# Shaping a minibinder against a thioredoxin family protein

Let's begin with our starting design, a 92-residue minibinder modelled with a loop and two helices resting against a thioredoxin family protein from Lentisphaerota. Every structure and outcome we'll see is a prediction, and none comes from a binding measurement.

Here is the target, which may be one domain of the protein: MFKKRSSLLLVALLLLGLASSYAQEANNAIPRSGSTTPEGWYDDYDVAMKAAETQNRNVYALFTGSDWCGWCIKLKAEVLEKKEFKDYAKDKLILLYIDLPRKVQLSDEMQAKNRALLQKYGVSGFPTTLLLDAKGKELQKINSFADNLYDQLDKAIK

And here is the starting binder: MSEEELERRMAELVRELRRRHPGVEVGPPGQALQSLRFFVEDWEELVEERGGEPLTEEEAEELFESWFGVPPSEDREIYERVMRLRDELARQ

Folding the sequences together gives this model.
Amino acid sequence: MFKKRSSLLLVALLLLGLASSYAQEANNAIPRSGSTTPEGWYDDYDVAMKAAETQNRNVYALFTGSDWCGWCIKLKAEVLEKKEFKDYAKDKLILLYIDLPRKVQLSDEMQAKNRALLQKYGVSGFPTTLLLDAKGKELQKINSFADNLYDQLDKAIK
Amino acid sequence: MSEEELERRMAELVRELRRRHPGVEVGPPGQALQSLRFFVEDWEELVEERGGEPLTEEEAEELFESWFGVPPSEDREIYERVMRLRDELARQ
Repeated sequence: MFKKRSSLLLVALLLLGLASSYAQEANNAIPRSGSTTPEGWYDDYDVAMKAAETQNRNVYALFTGSDWCGWCIKLKAEVLEKKEFKDYAKDKLILLYIDLPRKVQLSDEMQAKNRALLQKYGVSGFPTTLLLDAKGKELQKINSFADNLYDQLDKAIK
Repeated sequence: MSEEELERRMAELVRELRRRHPGVEVGPPGQALQSLRFFVEDWEELVEERGGEPLTEEEAEELFESWFGVPPSEDREIYERVMRLRDELARQ
């Protein structure tokens, strides 16, 4: 009904350049505006919270400095990119990537949103990994370098 | 300097850093000496990649913030103490 009409409008609007909002929504898993968001991560807070609500999952939120923070780069390489973490997250978590790069330029909107999230959660150091509920309530700060990471997550997940 | 003495001095430095800058993450708990080791390793790798050219002051300060979470402009004393320990570790 309206979805069919919206799909037909998307085709027509591509000729007029009006499909960018739909393309942006469809590209949420793709890096935007100079950010290199890893595959399988959300980089929009509201989209991540909606996905968490829909899938009935908690959110693993990473505050990171992707192009300057040594410990952030190490966390990504030694934990987040490992198969064990990816398999765990696939079944149990929504992954939210909150990047504050210094060499890559984010869009003004993304930069402002990410800085506001730092203030909202009282984050002043990187990396910080938080477990949130689908309403954005902080459940626990996670020590993601710990040998018992998955024990921590299992105990913290609602 | 012995590794035990270096570890003691880094532990003191990290305690001071956290006291002055509450909420700053200096890597996982108990990894203060490892932050210094990685700082030295990254420093030496960058110099090697540049054919032995020393880092600029800006590059050194960026690398410090990368591992210690605080820009040198916010704590020059801590930065200088780390730089002295870096120099001592590099001579070993």

The binder's Pro28, Gln31, Gln34, Ser35, Phe38 and Trp67 gather around the target's Trp71, which sits in a helix. On one side, the binder's loop runs past the target's Ser124 and Gly125. On the other, the binder's third helix meets the target's Trp68, Gly70 and Arg102. A script picks the mutations, always applying them to the best design so far.

## S35R

The S35R variant's predicted grip on the target is looser than before. Ser35, in the binder's second helix, hydrogen-bonds to the target's Trp71. With arginine, the model cannot place the binder reliably, so we have no new contacts to read. A long, charged side chain probably fits poorly where a small hydroxyl sat.

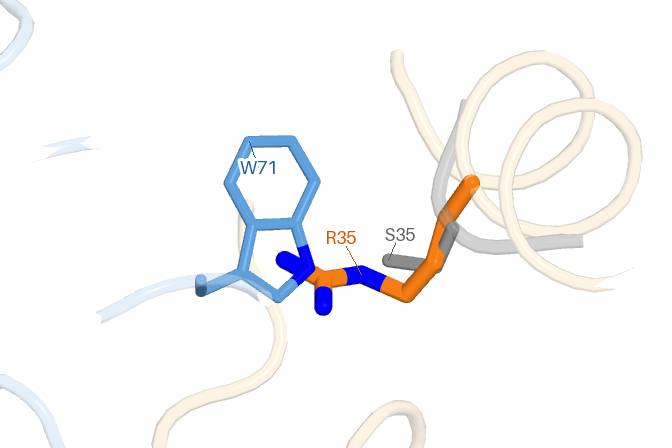
S35R laid onto the earlier pose beside Trp71, with the old side chain gray, the new one orange and the target's residues blue. Each close-up shows one of several predicted models, with close polar atoms joined by dashes; the text follows the consensus of the predictions, so the two can differ.

## G27R

G27R is predicted to perform worse than the best design so far. The binder's Gly27, in the loop, only grazes the target's Trp71, and the variant's placement is uncertain. Glycine takes little room and allows unusual backbone angles, and either property might matter here.

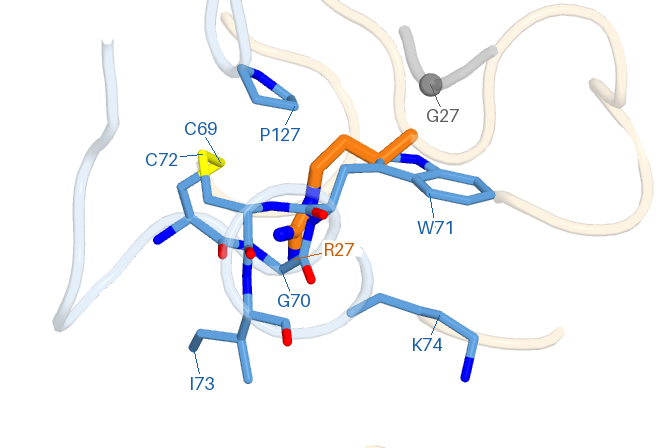
G27R laid onto the earlier pose, near the target's Cys69 through Lys74 and Pro127.

## P28A and W67F

With P28A and W67F together, predicted binding suffers. The binder's Pro28, in the loop, lies against the target's Trp71 and Phe145, while its Trp67, in the third helix, covers the target's Gly70 and Trp71. No dependable pose emerges. Both mutations trim nonpolar surface, but we can't apportion the blame.

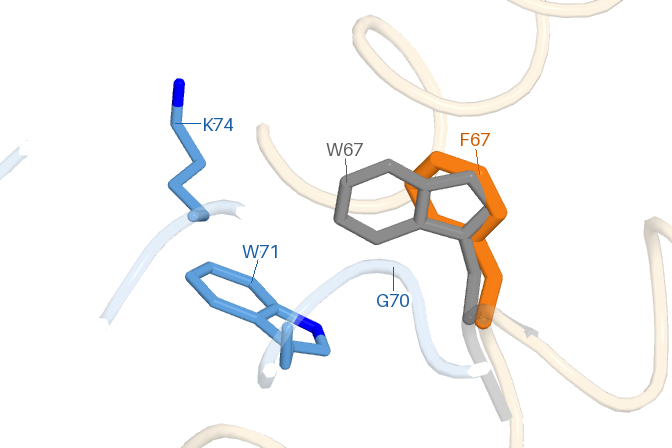
W67F laid onto the earlier pose, with the target's Gly70, Trp71 and Lys74.

## G27D

The change is G27D, and the computed hold on the target is looser. The binder's light touch on the target's Trp71 gives way to an unsettled pose. Since both charges fare poorly at this position, I suspect size or backbone shape matters more than the sign of the charge.

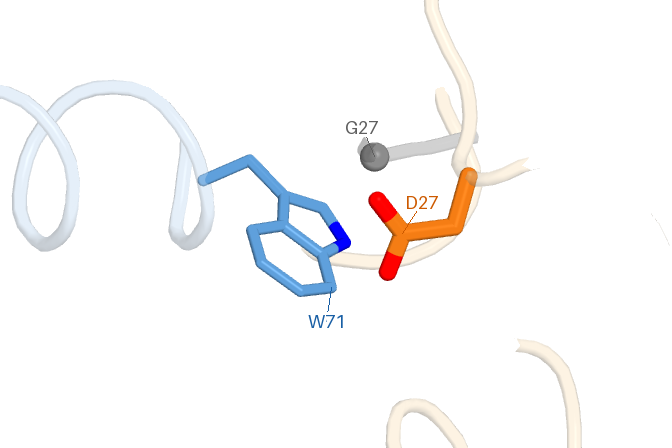
G27D laid onto the earlier pose, next to the target's Trp71.

## G27A and E65K

The variant with G27A and E65K has a weaker predicted grip. Glu65, in the binder's third helix, touches the target's Trp68 and forms a salt bridge with its Arg102. Lysine would bring like charges together, while alanine adds a methyl group to the binder's loop near the target's Trp71. The pose is unreliable, and either mutation could be responsible.

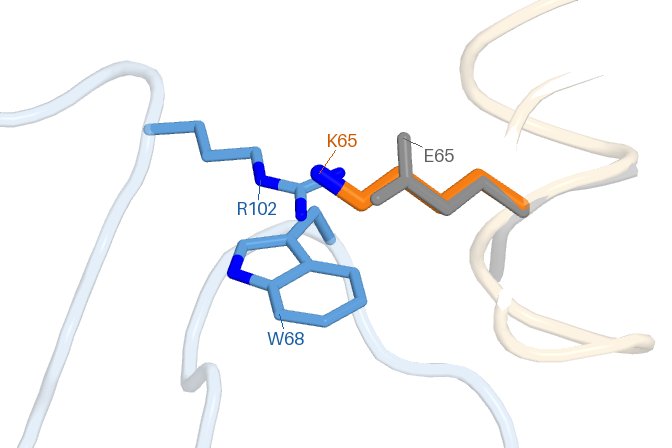
E65K laid onto the earlier pose, with the target's Trp68 and Arg102.

## E25R

E25R falls short of the best design so far in the prediction. Glu25, in the binder's loop, rests on the target's Gly125 and pairs with its Lys141. The variant finds no convincing position. Arginine may be too bulky here, or unwelcome beside the lysine.

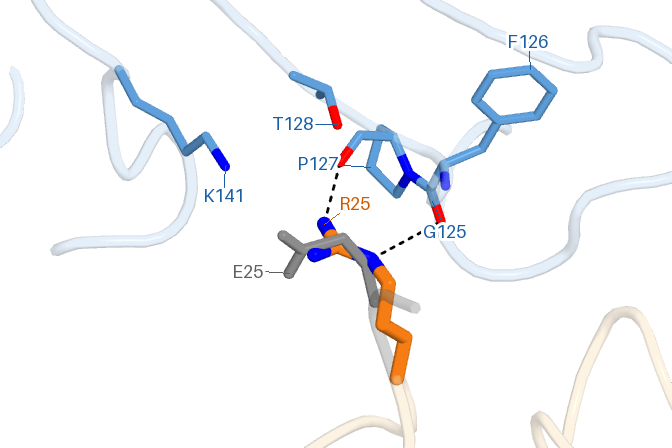
E25R near the target's Gly125, Phe126, Pro127, Thr128 and Lys141.

## P22K and E25R

For P22K combined with E25R, modelled binding suffers. The binder's Pro22, also in the loop, just brushes the target's Ser124, and Glu25 is again swapped out of its salt bridge. The placement is doubtful. E25R already does worse alone, so all we learn is that the lysine doesn't rescue it.

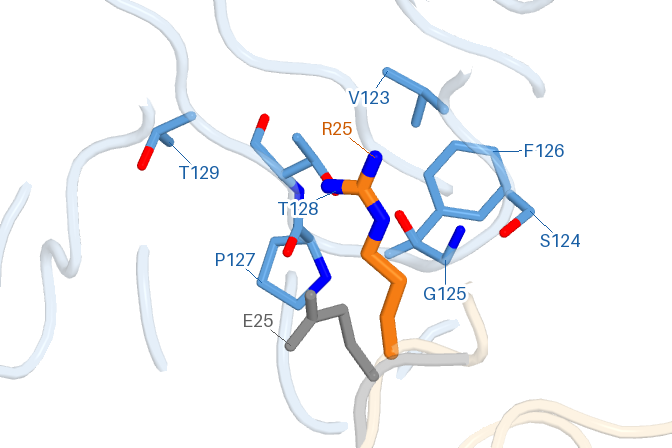
E25R laid onto the earlier pose, along the target's Val123 through Thr129.

## W67R

Next comes W67R, and the predicted hold loosens. The binder's Trp67 lays a broad ring over the target's Gly70 and Trp71, whereas arginine yields no trustworthy pose. Glycine leaves the backbone exposed, and a flat ring probably covers it better than a flexible, charged chain.

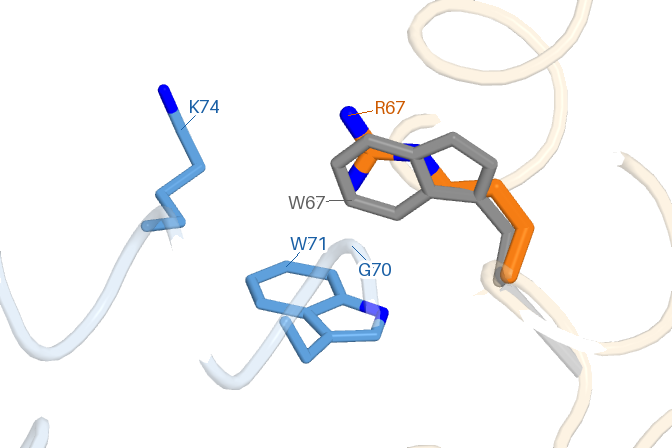
W67R laid onto the earlier pose, facing the target's Gly70, Trp71 and Lys74.

## V26I and F38G

The V26I and F38G variant is expected to grip less tightly. The binder's Val26, in the loop, makes only glancing contact with the target's Trp71, while its Phe38, in the second helix, leans on the target's Trp71 and Lys74. The new pose is unresolved. Glycine removes that ring and tends to destabilize helices, though the isoleucine may contribute too.

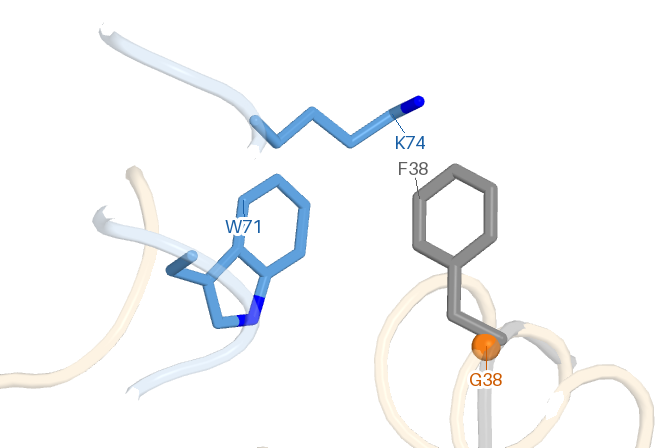
F38G laid onto the earlier pose, with the target's Trp71 and Lys74.

## F38Y and E41Q

F38Y with E41Q is predicted to outperform the best design so far. Both sit in the binder's second helix. Tyr38 keeps phenylalanine's contacts with the target's Trp71 and Lys74, and neither residue at binder position 41 touches the target steadily. We've added a hydroxyl and removed a charge, but the contacts don't explain the gain or tell us which mutation earns it. Both are carried forward.

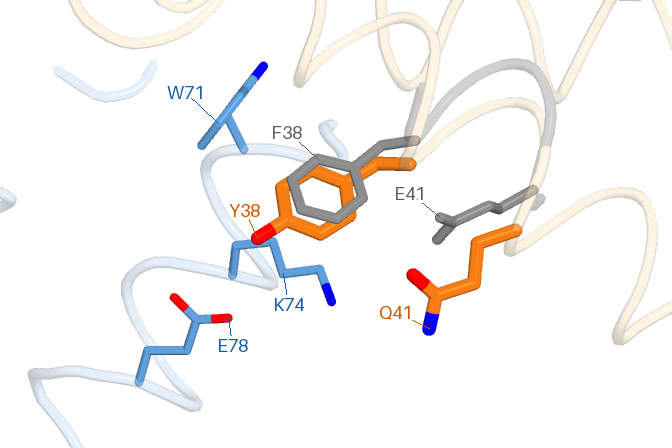
F38Y and E41Q, with the target's Trp71, Lys74 and Glu78.

## G23D and E65R

With G23D and E65R, predicted binding suffers badly. The backbone of the binder's Gly23 hydrogen-bonds to the target's Ser124, and the binder's Glu65 pairs with the target's Arg102. The variant cannot be positioned with any certainty. Aspartate might distort the loop, and arginine might repel Arg102, but we can't separate the two.

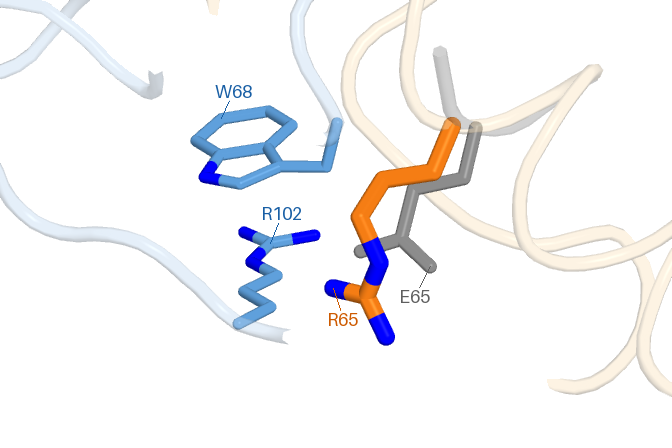
E65R laid onto the earlier pose, beside the target's Trp68 and Arg102.

## V26Y and Q31N

Now take V26Y with Q31N: the computed hold is looser. In the binder's loop, Val26 skims the target's Trp71 and Gln31 rests against it. The model settles on no clear arrangement afterward. Tyrosine may be too large, or asparagine too short to keep the contact.

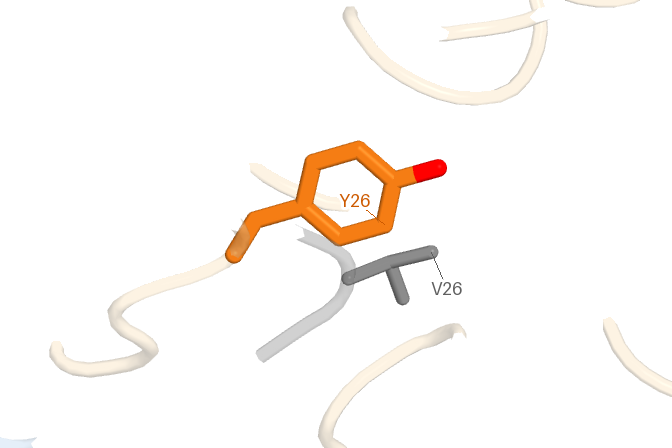
V26Y, with no target residue close enough to be drawn.

## E25P

The E25P variant's predicted grip is far looser than before. In the best design so far, the binder's Glu25 lies along the target's Gly125 and Phe126 and pairs with its Lys141. Proline leaves the pose in doubt. It restricts the backbone and has no amide hydrogen to donate, which plausibly hurts a loop running alongside the target's backbone.

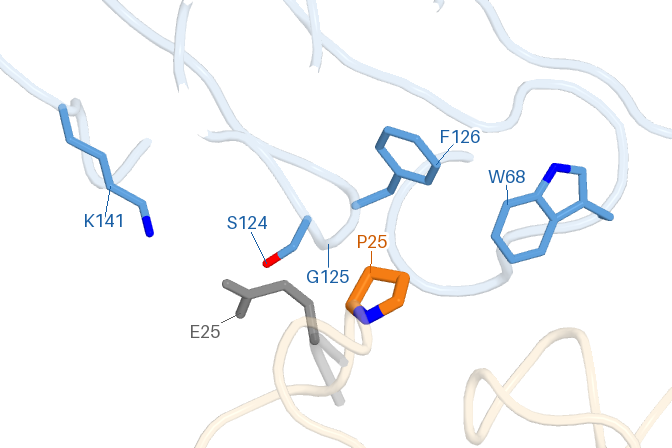
E25P laid onto the earlier pose, near the target's Trp68, Ser124, Gly125, Phe126 and Lys141.

## E25S

E25S is predicted to perform far better than the best design so far. The binder gives up its salt bridge to the target's Lys141. Instead, Ser25 hydrogen-bonds to the backbone of the target's Ser124, and its own backbone bonds with that of the target's Phe126.

So the salt bridge is dispensable. My reading is that a small, polar residue lets the two backbones meet, which bulky arginine and constrained proline would hinder. E25S joins F38Y and E41Q.

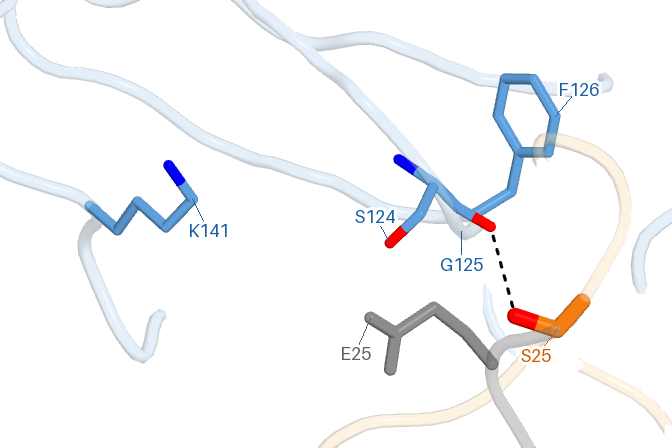
E25S, with the target's Ser124, Gly125, Phe126 and Lys141.

## V26F

As for V26F, modelled binding suffers. The binder's Val26 now nestles against the target's Trp68, Cys69 and Trp71, while phenylalanine manages only a faint contact with Trp71. The larger side chain apparently doesn't fit. That agrees with the isoleucine and tyrosine variants, although each carried another mutation.

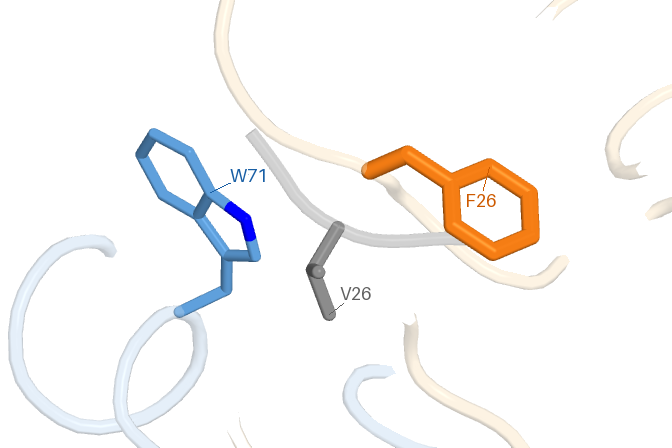
V26F near the target's Trp71, with the old binder laid onto the new pose.

## E65V

The change is E65V, and the predicted hold is tighter. The binder's Glu65 loses its salt bridge to the target's Arg102, and valine hardly reaches either Arg102 or Trp68. The binder's Ser66 also loses a hydrogen bond to the backbone of the target's Trp68.

Those losses don't explain an improvement. Perhaps a compact, neutral residue lets the surroundings settle better than the long, charged ones do. We keep E65V.

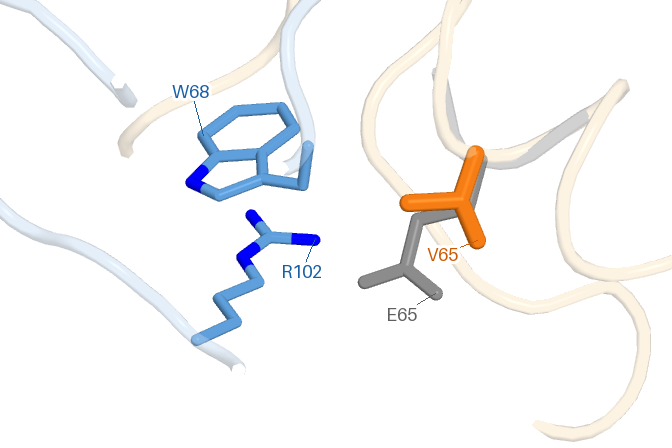
E65V, with the target's Trp68 and Arg102.

## W67S

The W67S variant's computed grip is much looser than before. The binder's Trp67 covers the target's Gly70, Trp71 and Lys74. Serine makes no lasting contact, and the binder adopts a different pose. Taken with the arginine and phenylalanine variants, this suggests that the large ring helps anchor the binder.

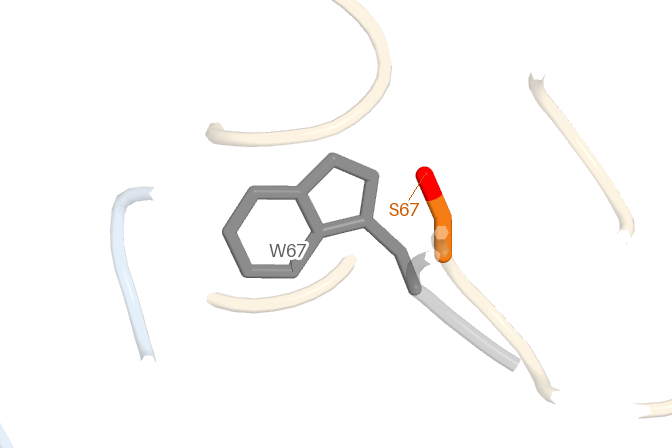
W67S, with the old binder laid onto the new pose and no target residue close enough to be drawn.

## The resulting design

The best design overall carries E25S, F38Y, E41Q and E65V. It is predicted to bind far better than the start, and its interface is modelled with confidence.

Here is its sequence: MSEEELERRMAELVRELRRRHPGVSVGPPGQALQSLRYFVQDWEELVEERGGEPLTEEEAEELFVSWFGVPPSEDREIYERVMRLRDELARQ

The binder's loop now follows the target's backbone, with Gly23 bonding to the target's Ser124, Val24 to Ser124 and Phe126, and Val26 to Phe126. Ser25's own bonds no longer feature, so its value may lie in allowing this arrangement. The binder's Arg18 also hydrogen-bonds to the target's Ser124, and its Glu62 pairs with the target's Lys103. The target's Arg102 bonds to the backbones of the binder's Gly23 and Gly69.

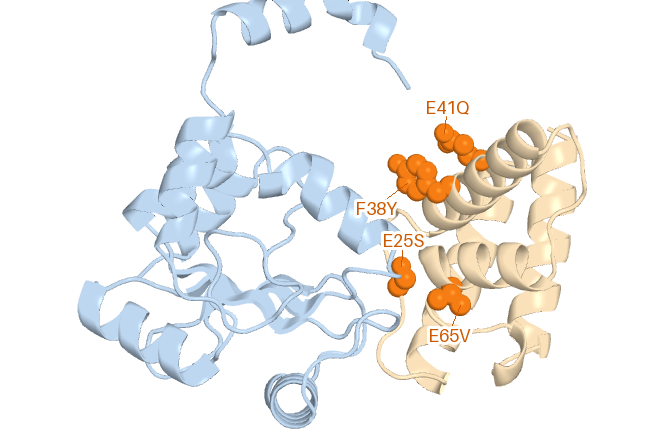
The whole final complex, with the target pale blue, the binder pale orange and the side chains that differ from the start as orange spheres.

## What this target wants

The predictions favor a binder that surrounds the target's Trp71. On the binder, that means tryptophan at 67, an aromatic ring at 38 and a small hydrogen-bonding serine at 35, supported by Pro28, Gln31 and Gln34. Tyrosine at 38 is favored in company with glutamine at 41, the only way it was tried.

They also favor a slim loop that pairs backbone to backbone with the target's Ser124 and Phe126, using serine at binder position 25, valine at 26 and glycine at 27. At binder position 65, compact, neutral valine is preferred to the salt-bridging glutamate.

They disfavor arginine or proline at 25, large rings at 26, charged residues at 27, arginine at 35 and replacing Trp67. Positive charge at 65 looks unpromising too, though it was never tried alone. On this target, close fit and backbone hydrogen bonds appear to matter more than keeping every salt bridge.